Nanobody mutations against small ribosomal subunit protein bS16c

Target, small ribosomal subunit protein bS16c: MLKLRLKRCGRKKQPFYKIVVMNANSRRDGFAIEELGFYNPLNKTFKINKGRTIYRLKQGVQPTATLIDLLKKVNILTTPNIK

Starting nanobody, numbered sequentially along the chain: QVQLVETGGGLVQPGGSLKLSCAASGSISSMVFMGWYRQAPGKQRELVATMYRDYVIGSEDSVKGRFTISRDNAKNTVYLQMNSLKPEDTAVYYCNALPGYGSSYDYWGQGTQVTVSS

In silico complex, binder last:
Amino acid sequence: MLKLRLKRCGRKKQPFYKIVVMNANSRRDGFAIEELGFYNPLNKTFKINKGRTIYRLKQGVQPTATLIDLLKKVNILTTPNIK
Amino acid sequence: QVQLVETGGGLVQPGGSLKLSCAASGSISSMVFMGWYRQAPGKQRELVATMYRDYVIGSEDSVKGRFTISRDNAKNTVYLQMNSLKPEDTAVYYCNALPGYGSSYDYWGQGTQVTVSS
Repeated sequence: MLKLRLKRCGRKKQPFYKIVVMNANSRRDGFAIEELGFYNPLNKTFKINKGRTIYRLKQGVQPTATLIDLLKKVNILTTPNIK
Repeated sequence: QVQLVETGGGLVQPGGSLKLSCAASGSISSMVFMGWYRQAPGKQRELVATMYRDYVIGSEDSVKGRFTISRDNAKNTVYLQMNSLKPEDTAVYYCNALPGYGSSYDYWGQGTQVTVSS
């Protein structure tokens, strides 16, 4: 089963994350099947390939809760107003 | 299966507004994806806005908050409100739906022409 998730990179106290597709059974530092972007929490920059991300989501790749929270924080995912 | 029919296209002056409708032949409340793409002549089809579950994924660069997607589950209809229209928005607008995770079939409507010209 494939997951869309954050993969931690960088040094201790200098975290840097890649946004990746990985097998759910892979170790936390295992091989990424596809890299879709990055997130740097220190300066709050990010990049994501929306087209490839949507493609993977349509294939049934499941995003982790942590990634969903990030995507909401950076306004890639928004919630519509309920009326 | 599911049929999608777009309406609401037409000719409009720059700065004008249009609201596109996509009526579905079945329930849309459980669709994993439902939204709008567009294709200008000689260009590839591009994402305008889509709903992924209860979230909206929009094309922030090309439309810069001018377009708003919404849905009415009771009418099985998805809408695209287009404001501040520009000539570069001229395209055929397609409704798209994906009913389930890992489905190999997207459903597409026939498209509705939007033309922005003075």

All structures and binding effects described here are computed predictions, not measurements.

The first step mutates the binder's CDR3, Y to T at position 101 and G to Q at position 102, and ranks about level with the start. Y101 rests against target G60, while G102 only grazes target K58, Q59 and G60. Neither replacement keeps a steady contact, so the ring seems dispensable. The starting design is kept.

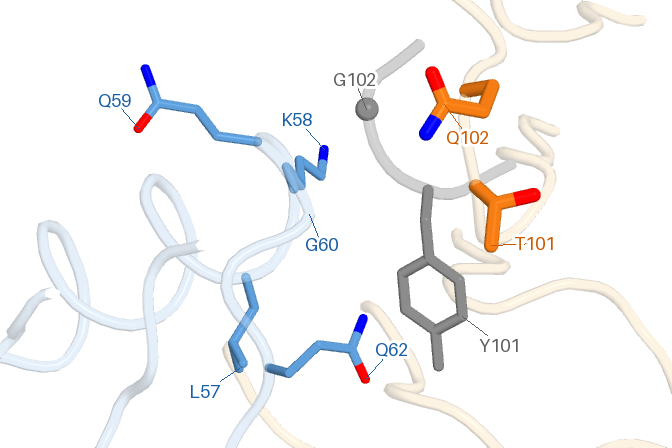
Y to T at position 101 and G to Q at position 102, with old side chains gray, new ones orange, and target residues including K58, Q59 and G60 blue. Dashes in these pictures mark polar contacts in a single prediction; a bond that most other predictions lack is treated as absent in the text.

F to L at position 33 with L to I at position 98 ranks far worse. In CDR1, F33 lies against target I54, L57 and K58, and L98 in CDR3 meets the same lysine. The variant has no reliable pose. Leucine may cover this patch less well than a flat ring, but either mutation could be responsible.

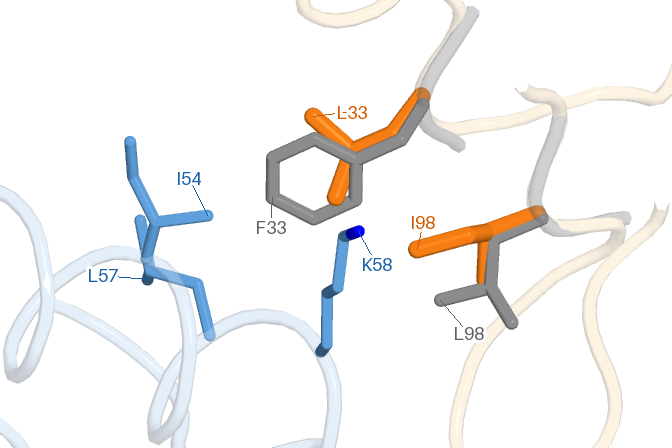
F to L at position 33 and L to I at position 98, overlaid on the earlier pose beside target I54, L57 and K58.

Pairing F to Y at position 33 with Y to R at position 55 is predicted to diminish binding sharply. Y55, in CDR2, sits against target K72 and L77. The variant cannot be placed confidently, though a hydroxyl on a greasy patch and a positive charge near a lysine are both plausible costs.

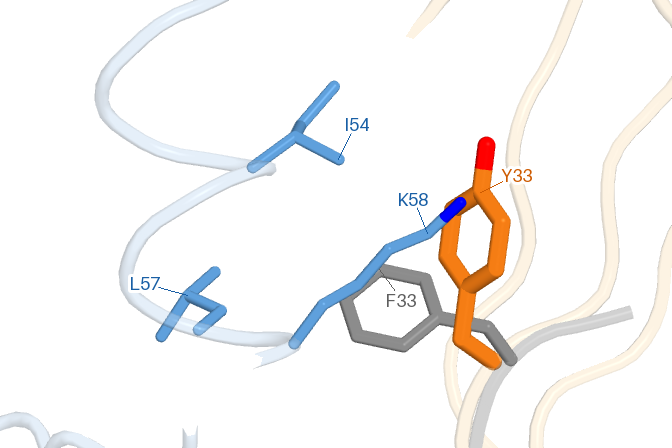
F to Y at position 33, overlaid on the earlier pose beside target I54, L57 and K58.

With D to S at position 54 and Y to P at position 55, predicted affinity decreases greatly. Binder D54 only brushes target T78, T79 and P80. Proline removes the ring that meets target K72 and L77 and may bend CDR2, but the pose is uncertain and the two effects cannot be separated.

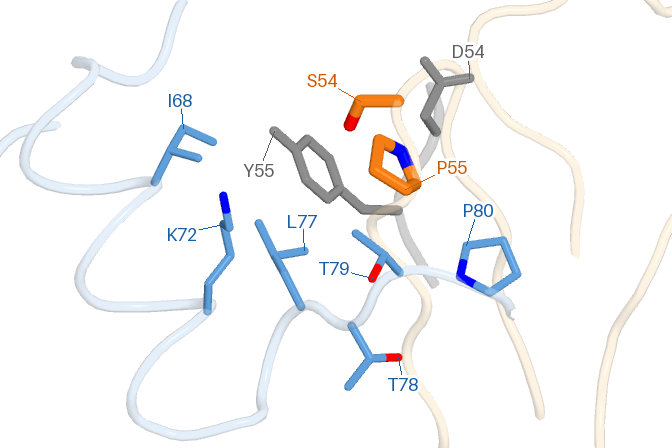
D to S at position 54 and Y to P at position 55, overlaid on the earlier pose near target K72, L77 and P80.

I to D at position 57 is predicted to destabilize the complex severely. This CDR2 isoleucine nestles against target I54 and L77, and the variant has no dependable pose. Burying a carboxylate between two hydrophobic side chains is probably too costly.

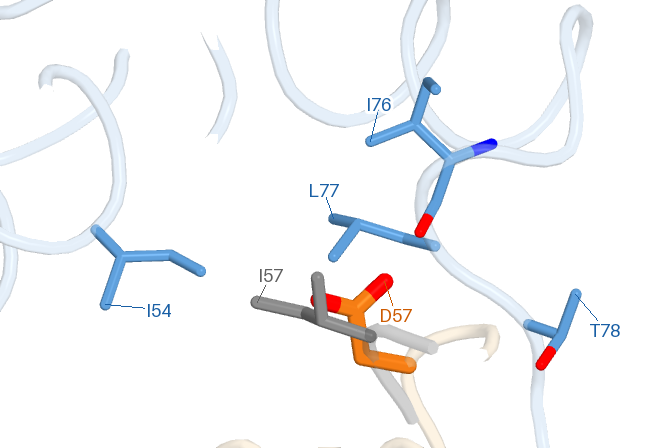
I to D at position 57, overlaid on the earlier pose beside target I54, I76 and L77.

Next, Y to D at position 101 ranks worse. The ring beside target G60 is gone, and no trustworthy pose emerges. Since threonine is tolerated here in the first step, the trouble more likely comes from aspartate, perhaps its charge, than from losing tyrosine.

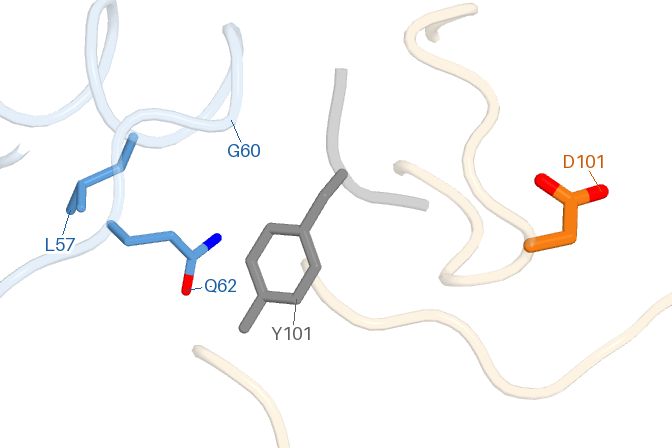
Y to D at position 101, overlaid on the earlier pose near target L57, G60 and Q62.

Y to E at position 55 brings a large decrease in predicted affinity. Glutamate could in principle pair with target K72, yet the variant finds no convincing pose. Opposite charge apparently cannot replace the ring's broad contact with that lysine and target L77.

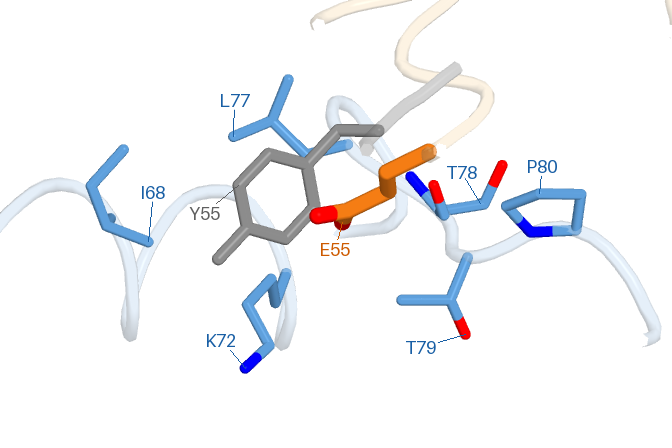
Y to E at position 55, overlaid on the earlier pose beside target I68, K72 and L77.

Combining F to W at position 33 with Y to N at position 55 ranks far worse. Tryptophan may crowd target I54, L57 and K58, while asparagine offers little surface to target K72 and L77. Without a reliable pose, both explanations are tentative.

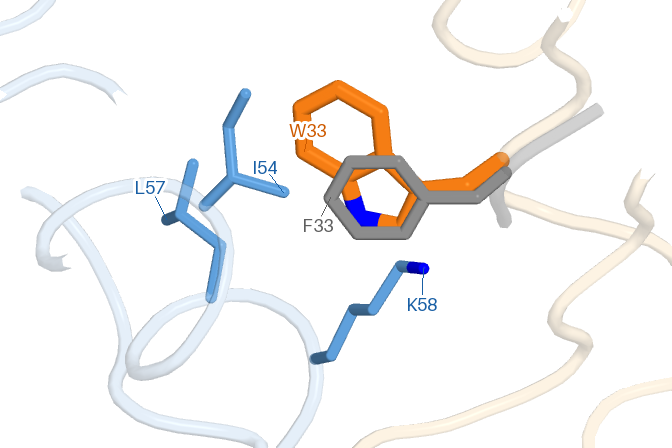
F to W at position 33, overlaid on the earlier pose beside target I54, L57 and K58.

G to D at position 58 with L to N at position 98 is predicted to boost binding greatly, giving a new best design so far. Where G58 makes a backbone hydrogen bond to target K50, D58 forms a salt bridge with it and lies against both it and target I54. N98, like leucine, rests on target K58, and its polar amide may better suit that charged neighbor.

Elsewhere, binder G100 gains a backbone hydrogen bond with target G60, and binder Y52 and S70 reach target P63 and P80 respectively. Binder N96 loses its hydrogen bond to target K58, and binder Y101 leaves target G60. Neither mutation can be credited alone, and both carry forward.

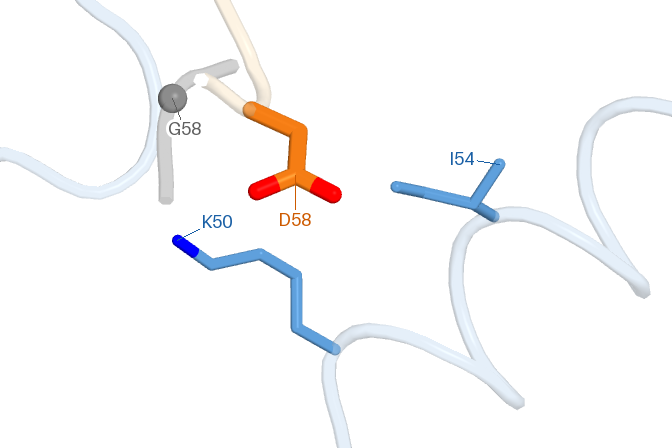
G to D at position 58, with target K50 and I54.

On this new background, I to L at position 57 with G to Q at position 100 ranks far worse. Leucine still touches target I54 and L77, but glutamine loses the backbone bond to target G60, perhaps because that requires glycine's flexibility. Binder D58 also trades its packing against target K50 and I54 for contacts with target I76. Either mutation could contribute.

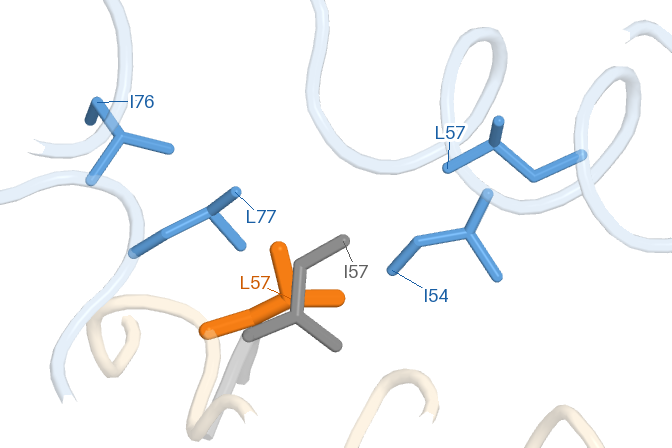
I to L at position 57, with target I54, L57, I76 and L77.

M to F at position 31 increases predicted affinity and joins the best design so far. Neither side chain steadily touches the target, so the effect is presumably indirect, perhaps through the shape of CDR1. Framework L47 now meets target I54, and binder N96 regains its hydrogen bond to target K58. Binder D58 exchanges its salt bridge and packing with target K50 for a backbone hydrogen bond, while binder Y52 leaves target P63.

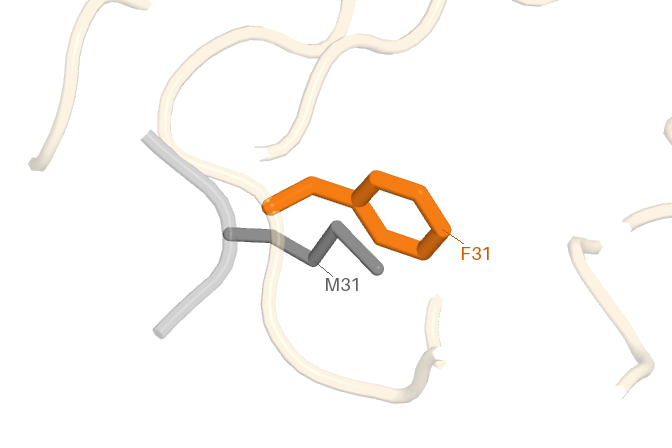
M to F at position 31, with no target residue near enough to draw.

V to I at position 56 with D to G at position 58 leaves predicted affinity essentially unchanged, and is not kept. Binder position 56 retains its backbone bond with target T78 and its contact with target P80, while position 58 retains its backbone bond to target K50. Such bonds need no particular side chain, which suggests the aspartate is not essential in this background.

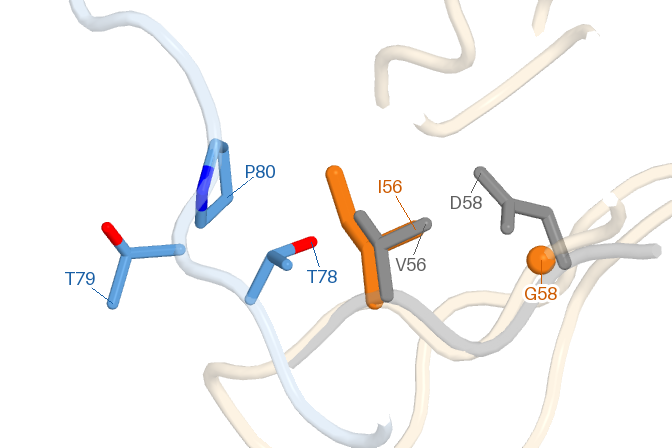
V to I at position 56 and D to G at position 58, with target T78, T79 and P80.

Y to W at position 55 ranks about the same, so tyrosine stays. Tryptophan preserves the contacts with target K72 and L77 and adds target I68, with no evident benefit. Set beside the glutamate result, this suggests that an aromatic face is what matters.

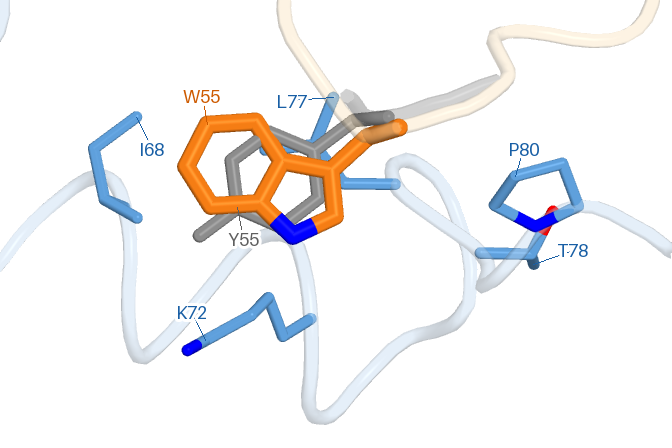
Y to W at position 55, with target I68, K72 and L77.

Together, F to V at position 33 and G to R at position 102 are predicted to diminish binding. Valine keeps contact with target K58 but misses target I54 and L57. Arginine loses the backbone bond that G102 by now makes with target K58. The pose shifts and binder I57 leaves target L77; a new hydrogen bond from binder R53 to target Q62 apparently does not compensate.

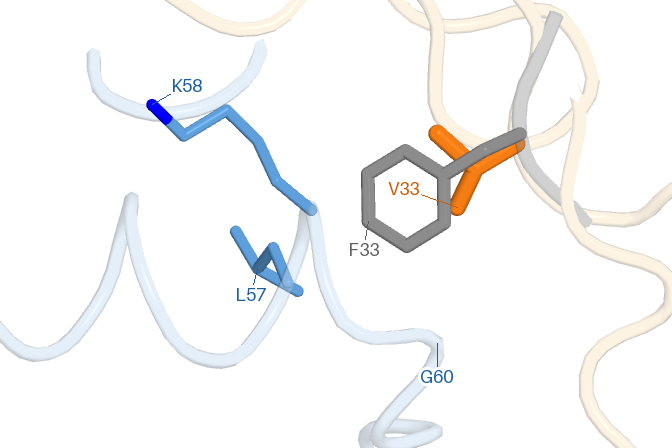
F to V at position 33, with the old binder overlaid on the new pose beside target L57, K58 and G60.

I to L at position 57, this time alone, ranks far worse. Both isomers touch target I54 and L77, so the contacts do not explain the result. Isoleucine's branching next to the backbone may matter for fit or local conformation, and this mutation could account for the earlier loss alongside Q100.

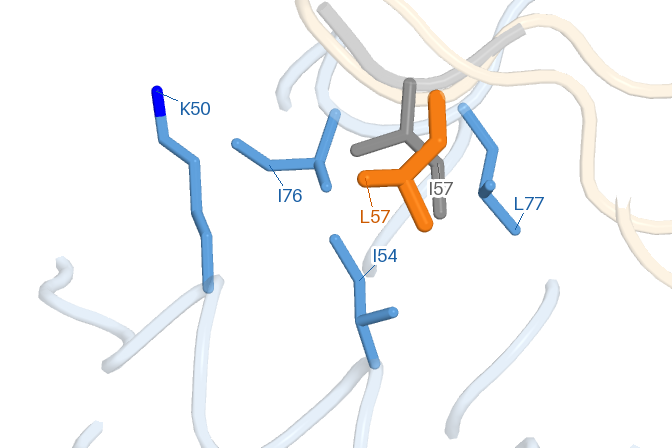
I to L at position 57, with target K50, I54, I76 and L77.

N to R at position 98 is predicted to destabilize the complex strongly. Asparagine lies against target K58, whereas arginine hydrogen bonds to its backbone. The binder shifts, with its F33 and L47 leaving target I54 and its M51 leaving target P80. A long, positive side chain probably fits poorly beside this lysine.

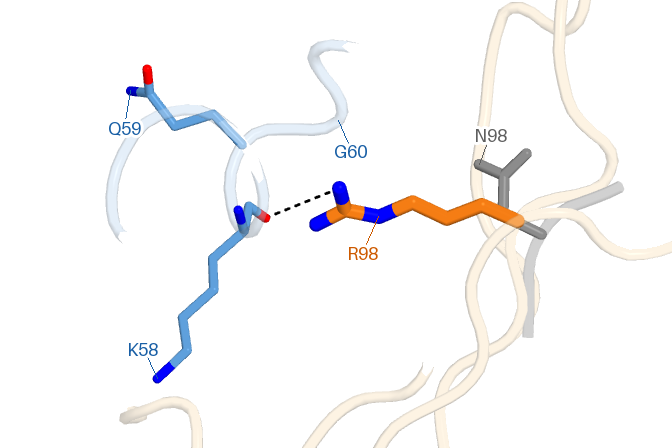
N to R at position 98, with the old binder overlaid on the new pose beside target K58, Q59 and G60.

With Y to V at position 52, predicted affinity decreases steeply. Y52 in CDR2 leans on target L57, while valine, probably too short, makes no steady contact. New contacts appear, including binder T50 against target I54 and a hydrogen bond from binder Y55 to target K72, but seemingly cannot replace the ring.

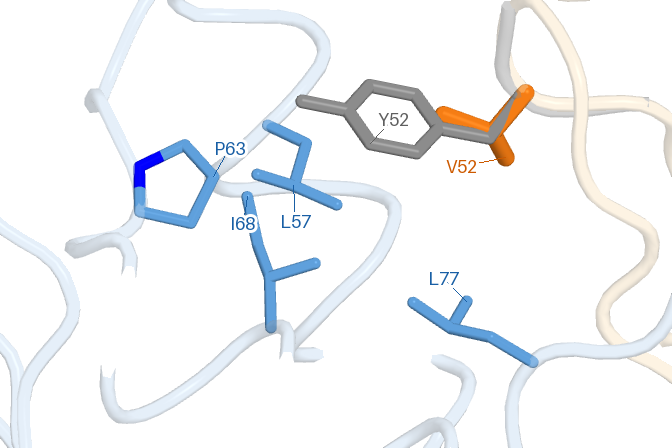
Y to V at position 52, with target L57, P63, I68 and L77.

The best design overall carries M to F at position 31, G to D at position 58 and L to N at position 98. It ranks far better than the start, and its interface is predicted with confidence.

Final nanobody: QVQLVETGGGLVQPGGSLKLSCAASGSISSFVFMGWYRQAPGKQRELVATMYRDYVIDSEDSVKGRFTISRDNAKNTVYLQMNSLKPEDTAVYYCNANPGYGSSYDYWGQGTQVTVSS

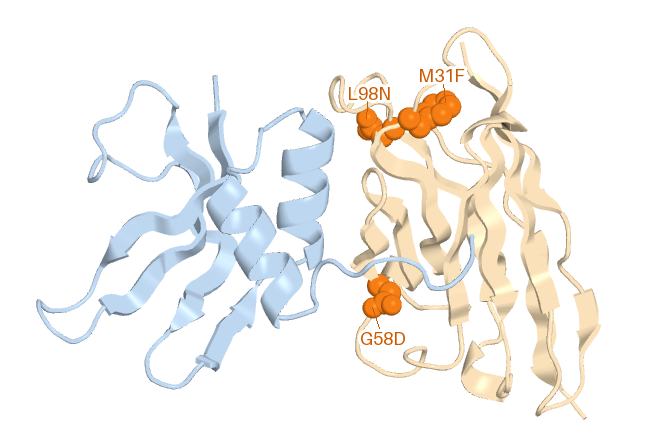
The final complex, with the target pale blue, the binder pale orange and side chains that differ from the start as orange spheres.

The predictions favor a binder that covers the target's hydrophobic I54, L57 and L77 with closely fitted side chains: isoleucine at binder position 57, tyrosine at 52, and tyrosine or tryptophan at 55. Phenylalanine also appears preferred at 33, although it is only ever replaced alongside another mutation. Target K58 is the polar focus, surrounded by binder N96, N98, the G102 backbone and a salt bridge from D106. Binder positions 56 and 58 supply backbone hydrogen bonds and tolerate some variation, while phenylalanine at 31 seems to help indirectly.

The predictions disfavor aspartate or even leucine at binder position 57, valine at 52, arginine at 98, and acidic replacements at 55 or 101. Despite the target's many lysines, they favor preserving hydrophobic and aromatic contacts over trading them for negative charge.